Scientist: How does a nanobody grip a largely helical surface where charged and polar side chains crowd around a few hydrophobic ones? It has to cover the greasy patches without stranding charges. Our target is a helix-turn-helix domain-containing protein.

The target sequence: MSQQRFLTLADVAEILSISVPQARAMVRSGELPAIQVGGRGQWRVEKAKLEEYIQRGYERTQHAVREGTLQ

The starting nanobody: EVQLVESGGGVVQPGGSLRLSCAASGFTSDISVMYWYRQAAGIERELIASITSSGISRYVDSVKGRFTISRDNSENTMYLQMNSLRAEDTGLYYCAKLEFYRRSSGPGLGPRDYWGQGTLVTVSS

Predicted complex (target, then binder):
């Protein structure tokens, strides 16, 4: 139905079930690709980049579980 | 009602091909990544392929070059084309979808994983 191409840090935090400070740290570090927009430099995360981030996360977790590095 | 229904499993000879389908219904989220898992007898379920809503696909090494994941967002269907099948590909194949709540009505419920019932693939001579 309605499609949002860009998400706020609050959206990301809710989607991933993490805190807003955690989401901010992820975008500031480049772990989650994002842009800053507007005069106040508000963070925005593209939906596609969040999906790719999630996709890679599932692979990393499976690899780690199979190797015994995550319990 | 949210549903995932796999189909296309069956018995095939080594070197053969099968195409699995996963029909999804009742989903409302904008954020979705769809997955294929397989489970052989006595082994934990294994993620083998995934695809984003924009079509970015990823594979584990054991199926790269033989399996192709695709999705048709207009039909809410995901496919797994399996070529050059081997005996070790035998197992129960599940589709899974990770869904996220839209914010239009209030705070989200966070991520939720949905699973199908599985479709059996048997590769035997």
């Amino acid at each position: 139905m309605s499609q949002q191409r860009f998400l706020t840090l609050a959206d990301v935090a809710e989607i991933l079930s993490i805190s807003v400070p955690q989401a901010r740290a992820m975008v500031r570090s480049g772990e989650l690709p994002a842009i800053q927009v507007g005069g106040r430099g508000q963070w925005r995360v593209e939906k596609a980049k969040l999906e790719e981030y999630i996709q890679r996360g599932y692979e990393r977790t499976q690899h780690a579980v199979r190797e015994g590095t995550l319990q | 009602e949210v549903q995932l229904v796999e189909s296309g499993g069956g018995v095939v000879q080594p070197g053969g091909s099968l195409r699995l389908s996963c029909a999804a219904s009742g989903f409302t989220s904008d954020i979705s990544v769809m997955y294929w898992y397989r489970q052989a007898a006595g082994i934990e379920r294994e993620l083998i392929a995934s695809i984003t809503s924009s079509g970015i696909s990823r594979y584990v090494d054991s199926v790269k070059g033989r399996f192709t994941i695709s999705r048709d967002n207009s039909e809410n269907t995901m496919y797994l084309q399996m070529n050059s099948l081997r005996a070790e590909d035998t197992g129960l194949y599940y589709c899974a979808k990770l869904e996220f709540y839209r914010r239009s009505s209030g705070p989200g419920l966070g991520p939720r994983d949905y699973w199908g019932q599985g479709t059996l693939v048997t590769v035997s001579s």

Colleague: The structures here are computed, and every effect on binding is a model's judgment of the interface, not a measurement. Numbering is sequential along each chain, not by an antibody scheme. Each candidate edits the best nanobody so far, the parent sequence.

Scientist: What about valine 33 to isoleucine in CDR1 and leucine 109 to proline in CDR3? Val33 rests on target Glu51, and Leu109 grazes target Glu14.

Colleague: Predicted binding is essentially unchanged, so neither is kept. Ile33 meets target Ile54 instead, and Pro109 stays peripheral. Binder Arg103 gains a backbone hydrogen bond to target Glu14, but packing on target Tyr58 and Glu52 thins, perhaps cancelling any benefit.

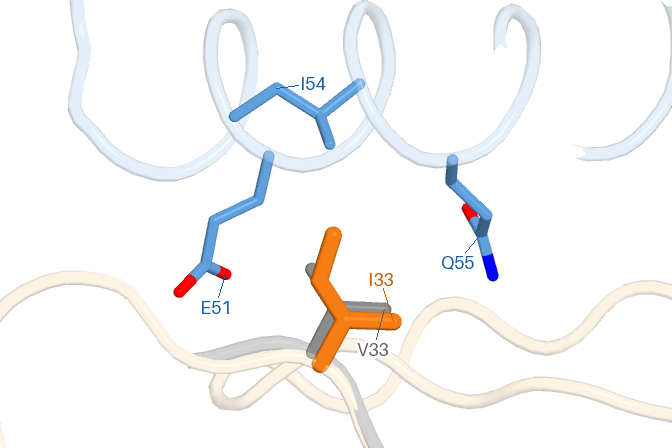
Valine 33 to isoleucine near target Glu51, Ile54 and Gln55, with the old side chain gray, the new orange and target residues blue. Each close-up shows one of several predicted models, with close polar atoms joined by dashes; the text goes by what most predictions agree on, which may be fewer bonds.

Scientist: Take serine 50 to aspartate, arginine 103 to lysine and glycine 110 to leucine. Ser50, in CDR2, hydrogen-bonds to target Gln55; the two CDR3 residues skim the area around target Glu14.

Colleague: The modelled interface deteriorates sharply, leaving no reliable pose. A carboxylate may be costly to bury where a small hydroxyl fits, though three edits share the blame.

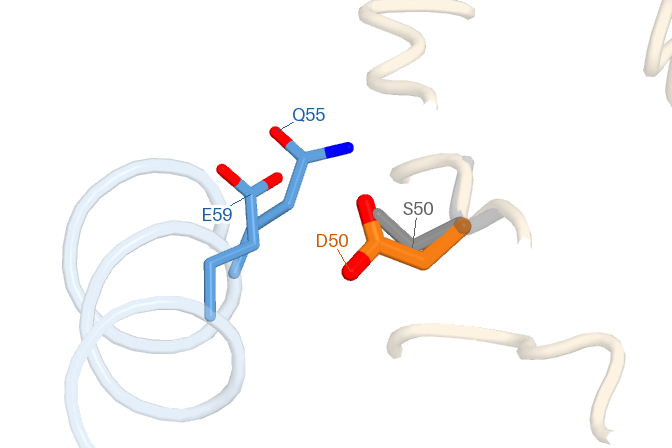
Serine 50 to aspartate, laid onto the parent's pose, with target Gln55 and Glu59.

Scientist: And aspartate 30 to proline, serine 54 to arginine and proline 111 to glycine, one in each CDR? Asp30 has a backbone hydrogen bond with target Lys47. Ser54 brushes target Ala48 and Glu51, and Pro111 target Ile15 and Ser17.

Colleague: Predicted binding is greatly reduced, and the nanobody cannot be placed with confidence. Proline restricts a backbone and glycine loosens it, so altered loop shapes are one possibility.

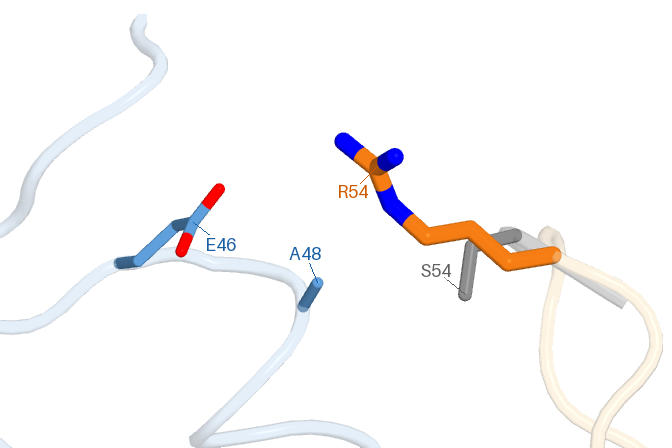
Serine 54 to arginine, with target Glu46 and Ala48.

Scientist: What of serine 50 to tyrosine with arginine 102 to asparagine? Ser50 bonds to target Gln55, while Arg102, in CDR3, has no consistent partner.

Colleague: That is far inferior by the score, with no dependable pose. An aromatic ring plausibly overfills the serine's space.

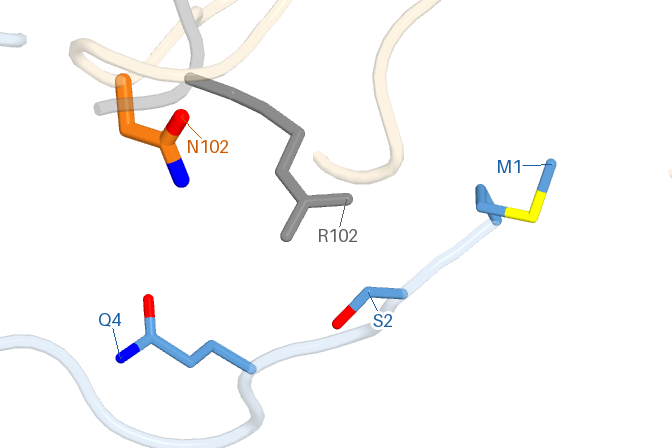
Arginine 102 to asparagine, laid onto the parent's pose, with target Met1, Ser2 and Gln4.

Scientist: Consider aspartate 30 to tryptophan, tyrosine 35 to methionine, threonine 52 to aspartate and arginine 103 to asparagine. On the target, Asp30 bonds to Lys47, CDR1's Tyr35 leans on Tyr58, CDR2's Thr52 covers Glu51, Glu52 and Gln55, and Arg103 grazes Glu14.

Colleague: The set is computed to be unfavorable. Trp30 adds packing on target Leu7, Met35 keeps target Tyr58, and Asn103 has no partner. Asp52 sits close to target Glu51, and binder Arg58 close to target Arg56, so like-charge repulsion probably outweighs the added packing.

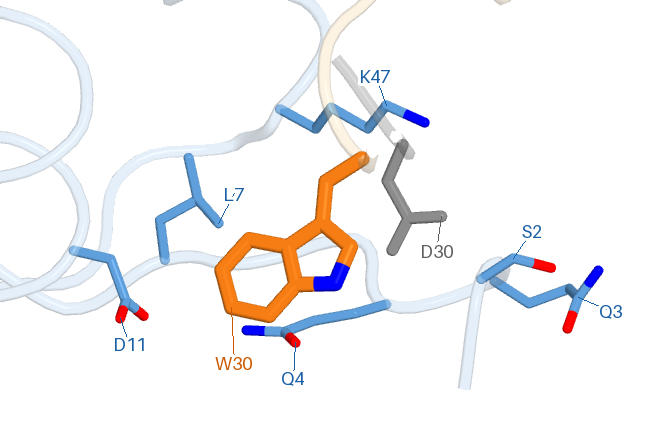
Aspartate 30 to tryptophan, with target residues including Leu7, Asp11 and Lys47.

Scientist: How about isoleucine 51 to valine, threonine 52 to methionine and arginine 102 to glycine? Ile51 just reaches target Gln55, Thr52 lies against that residue and the two glutamates, and Arg102 is free.

Colleague: The modelled interface deteriorates badly, and no pose is trustworthy. Methionine may be too long and nonpolar for the threonine's seat.

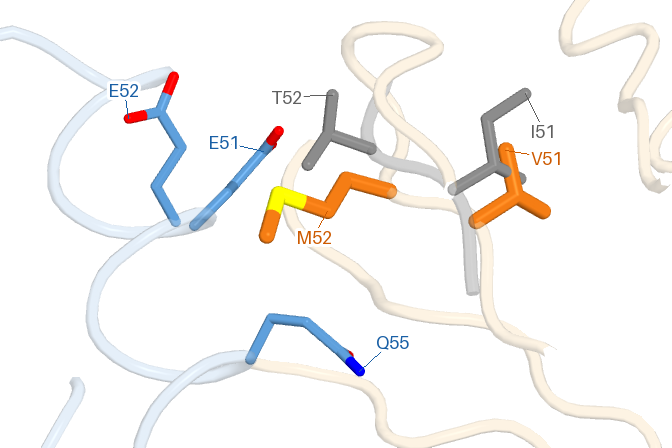
Threonine 52 to methionine and isoleucine 51 to valine, with target Glu51, Glu52 and Gln55.

Scientist: Then aspartate 30 to asparagine, threonine 52 to arginine and serine 53 to arginine? Asp30 meets target Lys47; Thr52 presses on target Glu51, and Ser53 hydrogen-bonds to it.

Colleague: Predicted binding is severely reduced, with the placement uncertain. Although arginine complements glutamate in charge, two such long side chains may not fit where CDR2 approaches so closely.

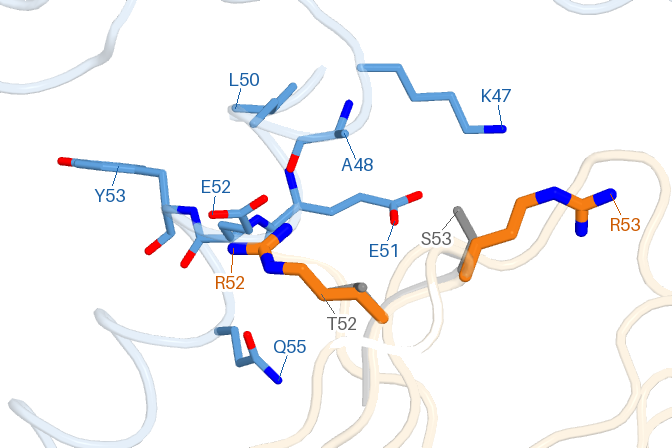
Threonine 52 and serine 53 to arginine, laid onto the parent's pose, near target Glu51, Glu52 and Gln55.

Scientist: Next come aspartate 30 to glycine, isoleucine 31 to asparagine, serine 32 to aspartate and isoleucine 56 to tyrosine. The CDR1 trio engages target Lys47 and Glu51, and CDR2's Ile56 contacts target Glu52 and Gln55.

Colleague: This candidate is inferior by the score and lacks a convincing pose. Losing a hydrophobic side chain and adding an acid near target Glu51 could both hurt.

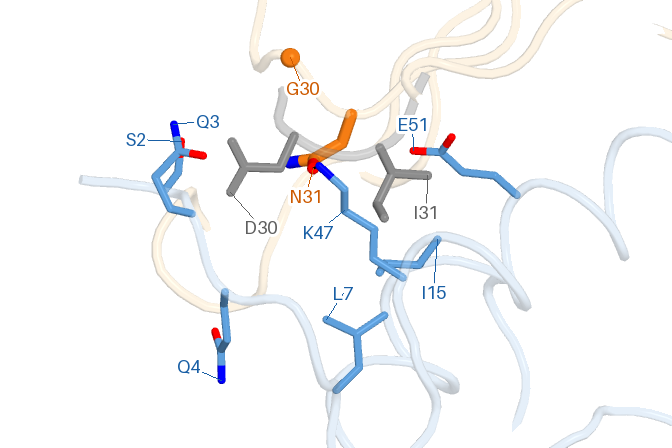
Isoleucine 31 to asparagine and aspartate 30 to glycine, near target Leu7, Lys47 and Glu51.

Scientist: What about valine 33 to aspartate, tyrosine 35 to methionine and arginine 102 to histidine? Val33 touches target Glu51, Tyr35 target Tyr58, and Arg102 nothing steadily.

Colleague: They are computed to be strongly unfavorable, with no settled pose. Again, I suspect an acid facing target Glu51.

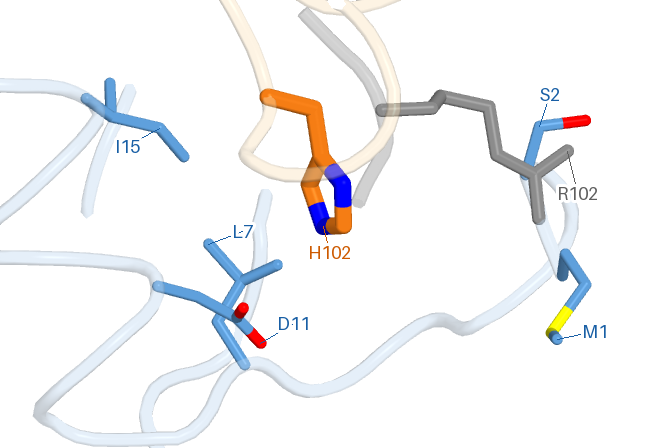
Arginine 102 to histidine, with target residues including Leu7, Asp11 and Ile15.

Scientist: And serine 50 to histidine, tyrosine 101 to arginine and proline 111 to valine? Ser50 bonds to target Gln55; in CDR3, Tyr101 skims target Glu14, and Pro111 target Ile15 and Ser17.

Colleague: The modelled interface deteriorates greatly. Without a credible pose, crowding at binder position 50 is only a guess.

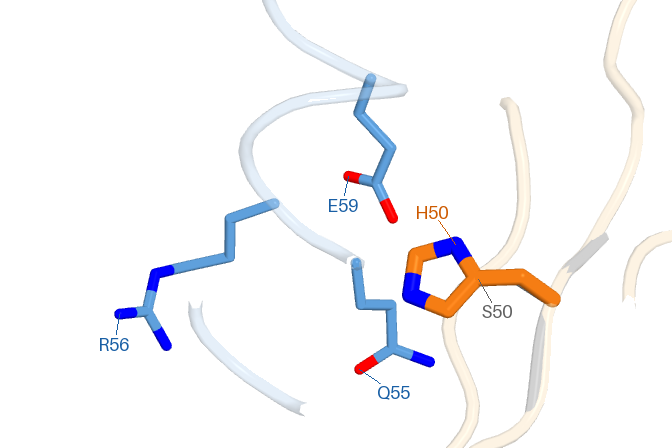
Serine 50 to histidine, laid onto the parent's pose, with target Gln55, Arg56 and Glu59.

Scientist: Take isoleucine 31 to methionine, tyrosine 101 to arginine, glycine 108 to proline and proline 111 to leucine. Ile31 rests on target Lys47 and Glu51; the three CDR3 residues make little or no contact.

Colleague: Predicted binding is reduced, and the nanobody docks differently. Leu111 now covers target Lys47, Leu50 and Glu51, and Pro108 target Tyr58. Met31 only brushes the area around target Glu14, and Arg101 is unengaged. The altered CDR3 may encourage a poorer arrangement.

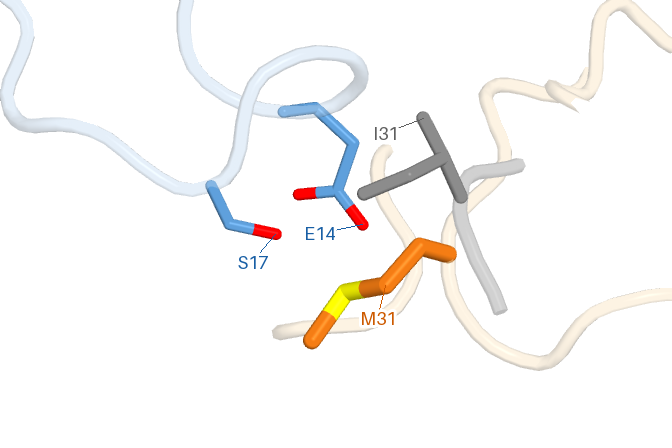
Isoleucine 31 to methionine, with the old binder laid onto the new pose, near target Glu14 and Ser17.

Scientist: How do serine 50 to asparagine, isoleucine 56 to glutamine, proline 107 to lysine and proline 111 to tyrosine fare? Ser50 and Ile56 both bond to target Gln55, Pro107 has no regular partner, and Pro111 grazes target Ile15.

Colleague: They are far inferior by the score, with the pose unresolved. Even asparagine may be too large at position 50, though removing two prolines could also unsettle CDR3.

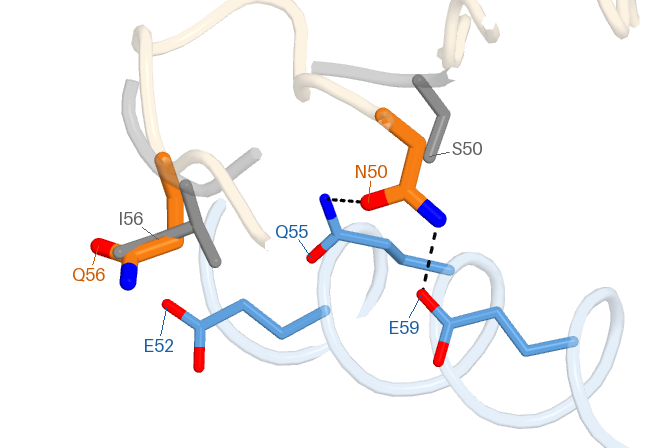
Serine 50 to asparagine and isoleucine 56 to glutamine, with target Glu52, Gln55 and Glu59.

Scientist: The parent sequence is still the starting one. What about isoleucine 31 to methionine, isoleucine 56 to threonine and phenylalanine 100 to isoleucine? On the target, Ile31 contacts Lys47 and Glu51, Ile56 meets Glu52 and Gln55, and CDR3's Phe100 covers Ile15 and Ile54.

Colleague: The modelled interface improves, and all three enter the parent sequence. Met31 additionally reaches target Leu7 and Leu50, Thr56 adds a hydrogen bond to target Glu52, and Ile100 sits on target Glu51 and Ile54. Binder Asp30 trades its backbone bond with target Lys47 for a salt bridge. Longer hydrophobic reach and a hydroxyl for the glutamate probably help, but no edit is isolated.

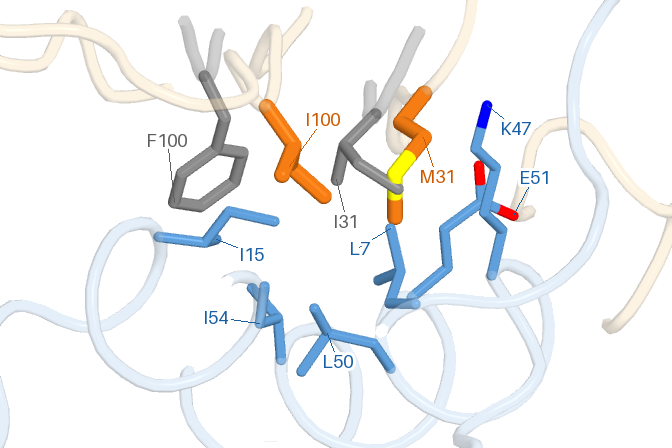
Isoleucine 31 to methionine and phenylalanine 100 to isoleucine, near target Leu7, Leu50, Glu51 and Ile54.

Scientist: Now valine 33 to isoleucine with proline 111 to leucine? In this parent, Val33 lies on target Gln55 and Pro111 on target Tyr58.

Colleague: Predicted binding is improved, and both are kept. Ile33 meets target Glu51 and Ile54, and Leu111 target Ile15, although binder Met31, Ile100 and Arg102 lose some packing. Larger aliphatic groups may cover the target's isoleucines better. Both edits appear in earlier candidates that bring no gain, so context seems to matter.

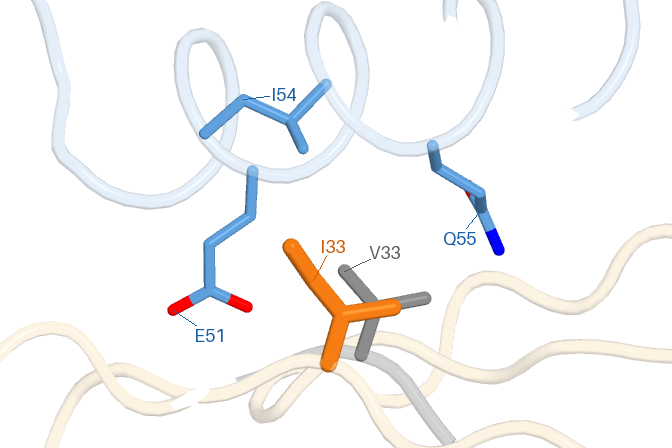
Valine 33 to isoleucine, with target Glu51, Ile54 and Gln55.

Scientist: Consider methionine 31 to leucine, serine 57 to threonine, glycine 108 to arginine and leucine 111 to asparagine. Met31 rests on target Lys47 and Glu51, and Leu111 on target Ile15. CDR2's Ser57 skims target Gln55, and Gly108 target Glu14.

Colleague: The combination is computed to be highly unfavorable. Leu31 and Thr57 keep the same contacts, and Arg108 even gains a salt bridge to target Glu14, but Asn111 nearly lets go of target Ile15. That lost hydrophobic cover may matter, though the contacts hardly explain so large a drop.

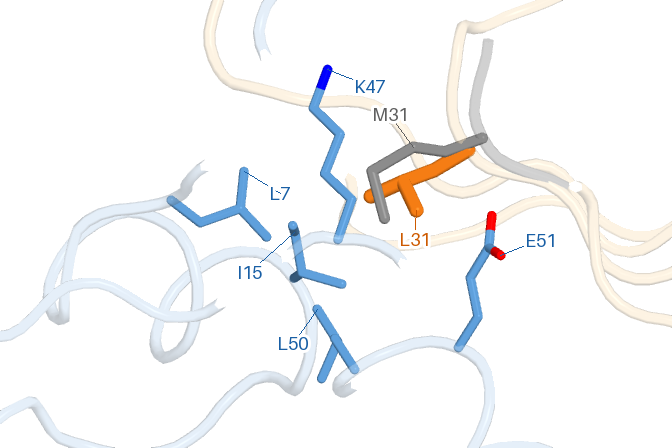
Methionine 31 to leucine, near target Leu7, Lys47 and Glu51.

Scientist: And serine 54 to lysine, arginine 58 to lysine, tyrosine 59 to tryptophan and leucine 111 to phenylalanine? CDR2's Arg58 lies along target Gln55 and Arg56 and pairs with target Glu59. Leu111 covers target Ile15, while Ser54 and Tyr59 make only glancing contact.

Colleague: Predicted binding is much reduced, and the pose shifts. Lys58 retains only target Gln55, the other new residues touch little or nothing, and framework Leu47 loses its backbone bond to target Gln62. Losing the salt bridge plausibly contributes, since lysine keeps arginine's charge but lacks its reach and broad hydrogen-bonding tip.

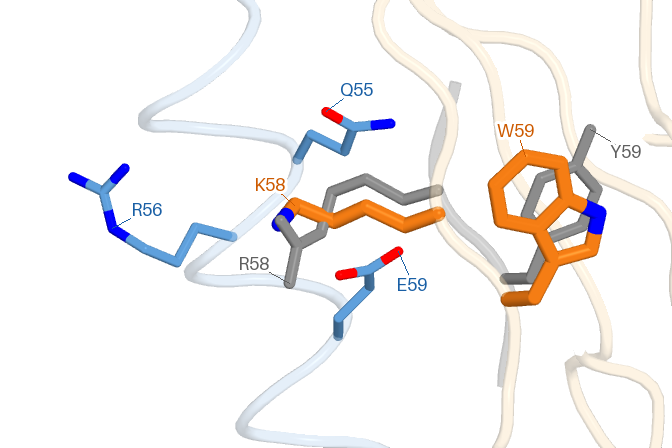
Arginine 58 to lysine and tyrosine 59 to tryptophan, with target Gln55, Arg56 and Glu59.

Scientist: What of leucine 98 to threonine, tyrosine 101 to arginine, glycine 108 to proline and leucine 109 to proline, all in CDR3? Leu98 leans on target Tyr58, and Leu109 now contacts target Asp11, Glu14 and Ile15. Gly108 grazes target Glu14, and Tyr101 is free.

Colleague: This candidate is superior by the score and becomes the parent sequence. Thr98 keeps the packing on target Tyr58 and adds a hydrogen bond. Pro109 rests on target Glu14, Arg101 brushes target Ile15, and Pro108 has no steady partner. Binder Ser54 also gains hydrogen bonds to target Glu51. The new hydroxyl and a stiffer loop may both contribute.

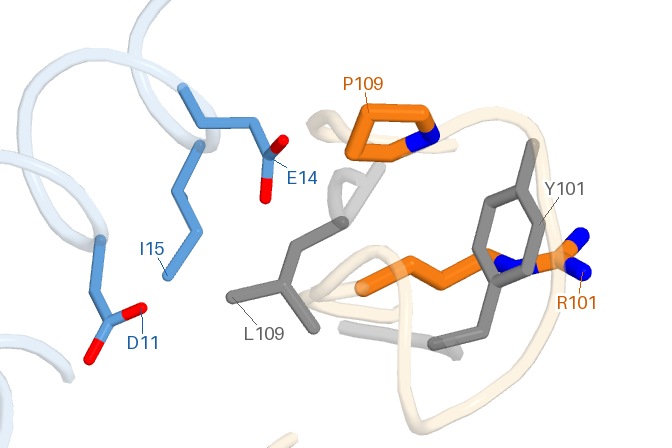
Leucine 109 to proline and tyrosine 101 to arginine, with target Asp11, Glu14 and Ile15.

Scientist: Which design is best overall?

Colleague: That one, with a confidently modelled interface and predicted binding greatly improved over the start. Its edits give it Met31, Ile33, Thr56, Thr98, Ile100, Arg101, Pro108, Pro109 and Leu111.

Its sequence: EVQLVESGGGVVQPGGSLRLSCAASGFTSDMSIMYWYRQAAGIERELIASITSSGTSRYVDSVKGRFTISRDNSENTMYLQMNSLRAEDTGLYYCAKTEIRRRSSGPPPGLRDYWGQGTLVTVSS

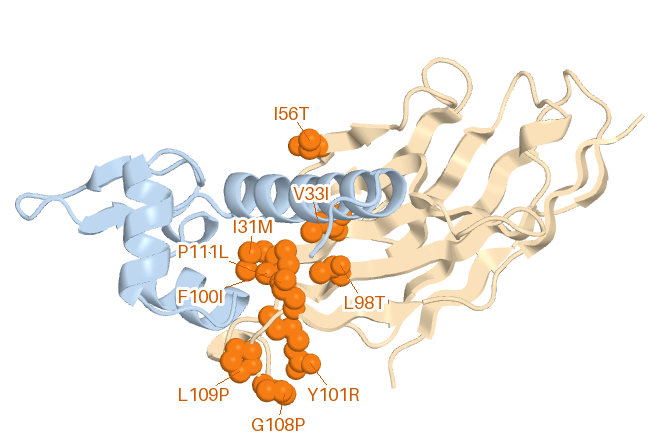
The whole final complex, with the target pale blue, the binder pale orange and side chains that differ from the start as orange spheres.

Scientist: So what does this target want from a binder?

Colleague: The predictions favor small hydroxyl side chains at binder positions 50, 52, 53, 54 and 56, facing target Glu51, Glu52 and Gln55. Salt bridges surround them: binder Asp30 to target Lys47, Arg58 to target Glu59, and Arg103 to target Glu14. Nonpolar side chains at binder positions 31, 33, 100 and 111 cover target Leu7, Ile15 and Ile54, while binder Tyr35, Thr98 and Asp113 hold target Tyr58.

Since the edits come in groups, rules for single positions remain inferences. Still, the predictions favor keeping Ser50 and Arg58, and avoiding bulk at positions 52 to 54, acids beside target Glu51, and a polar replacement for Leu111.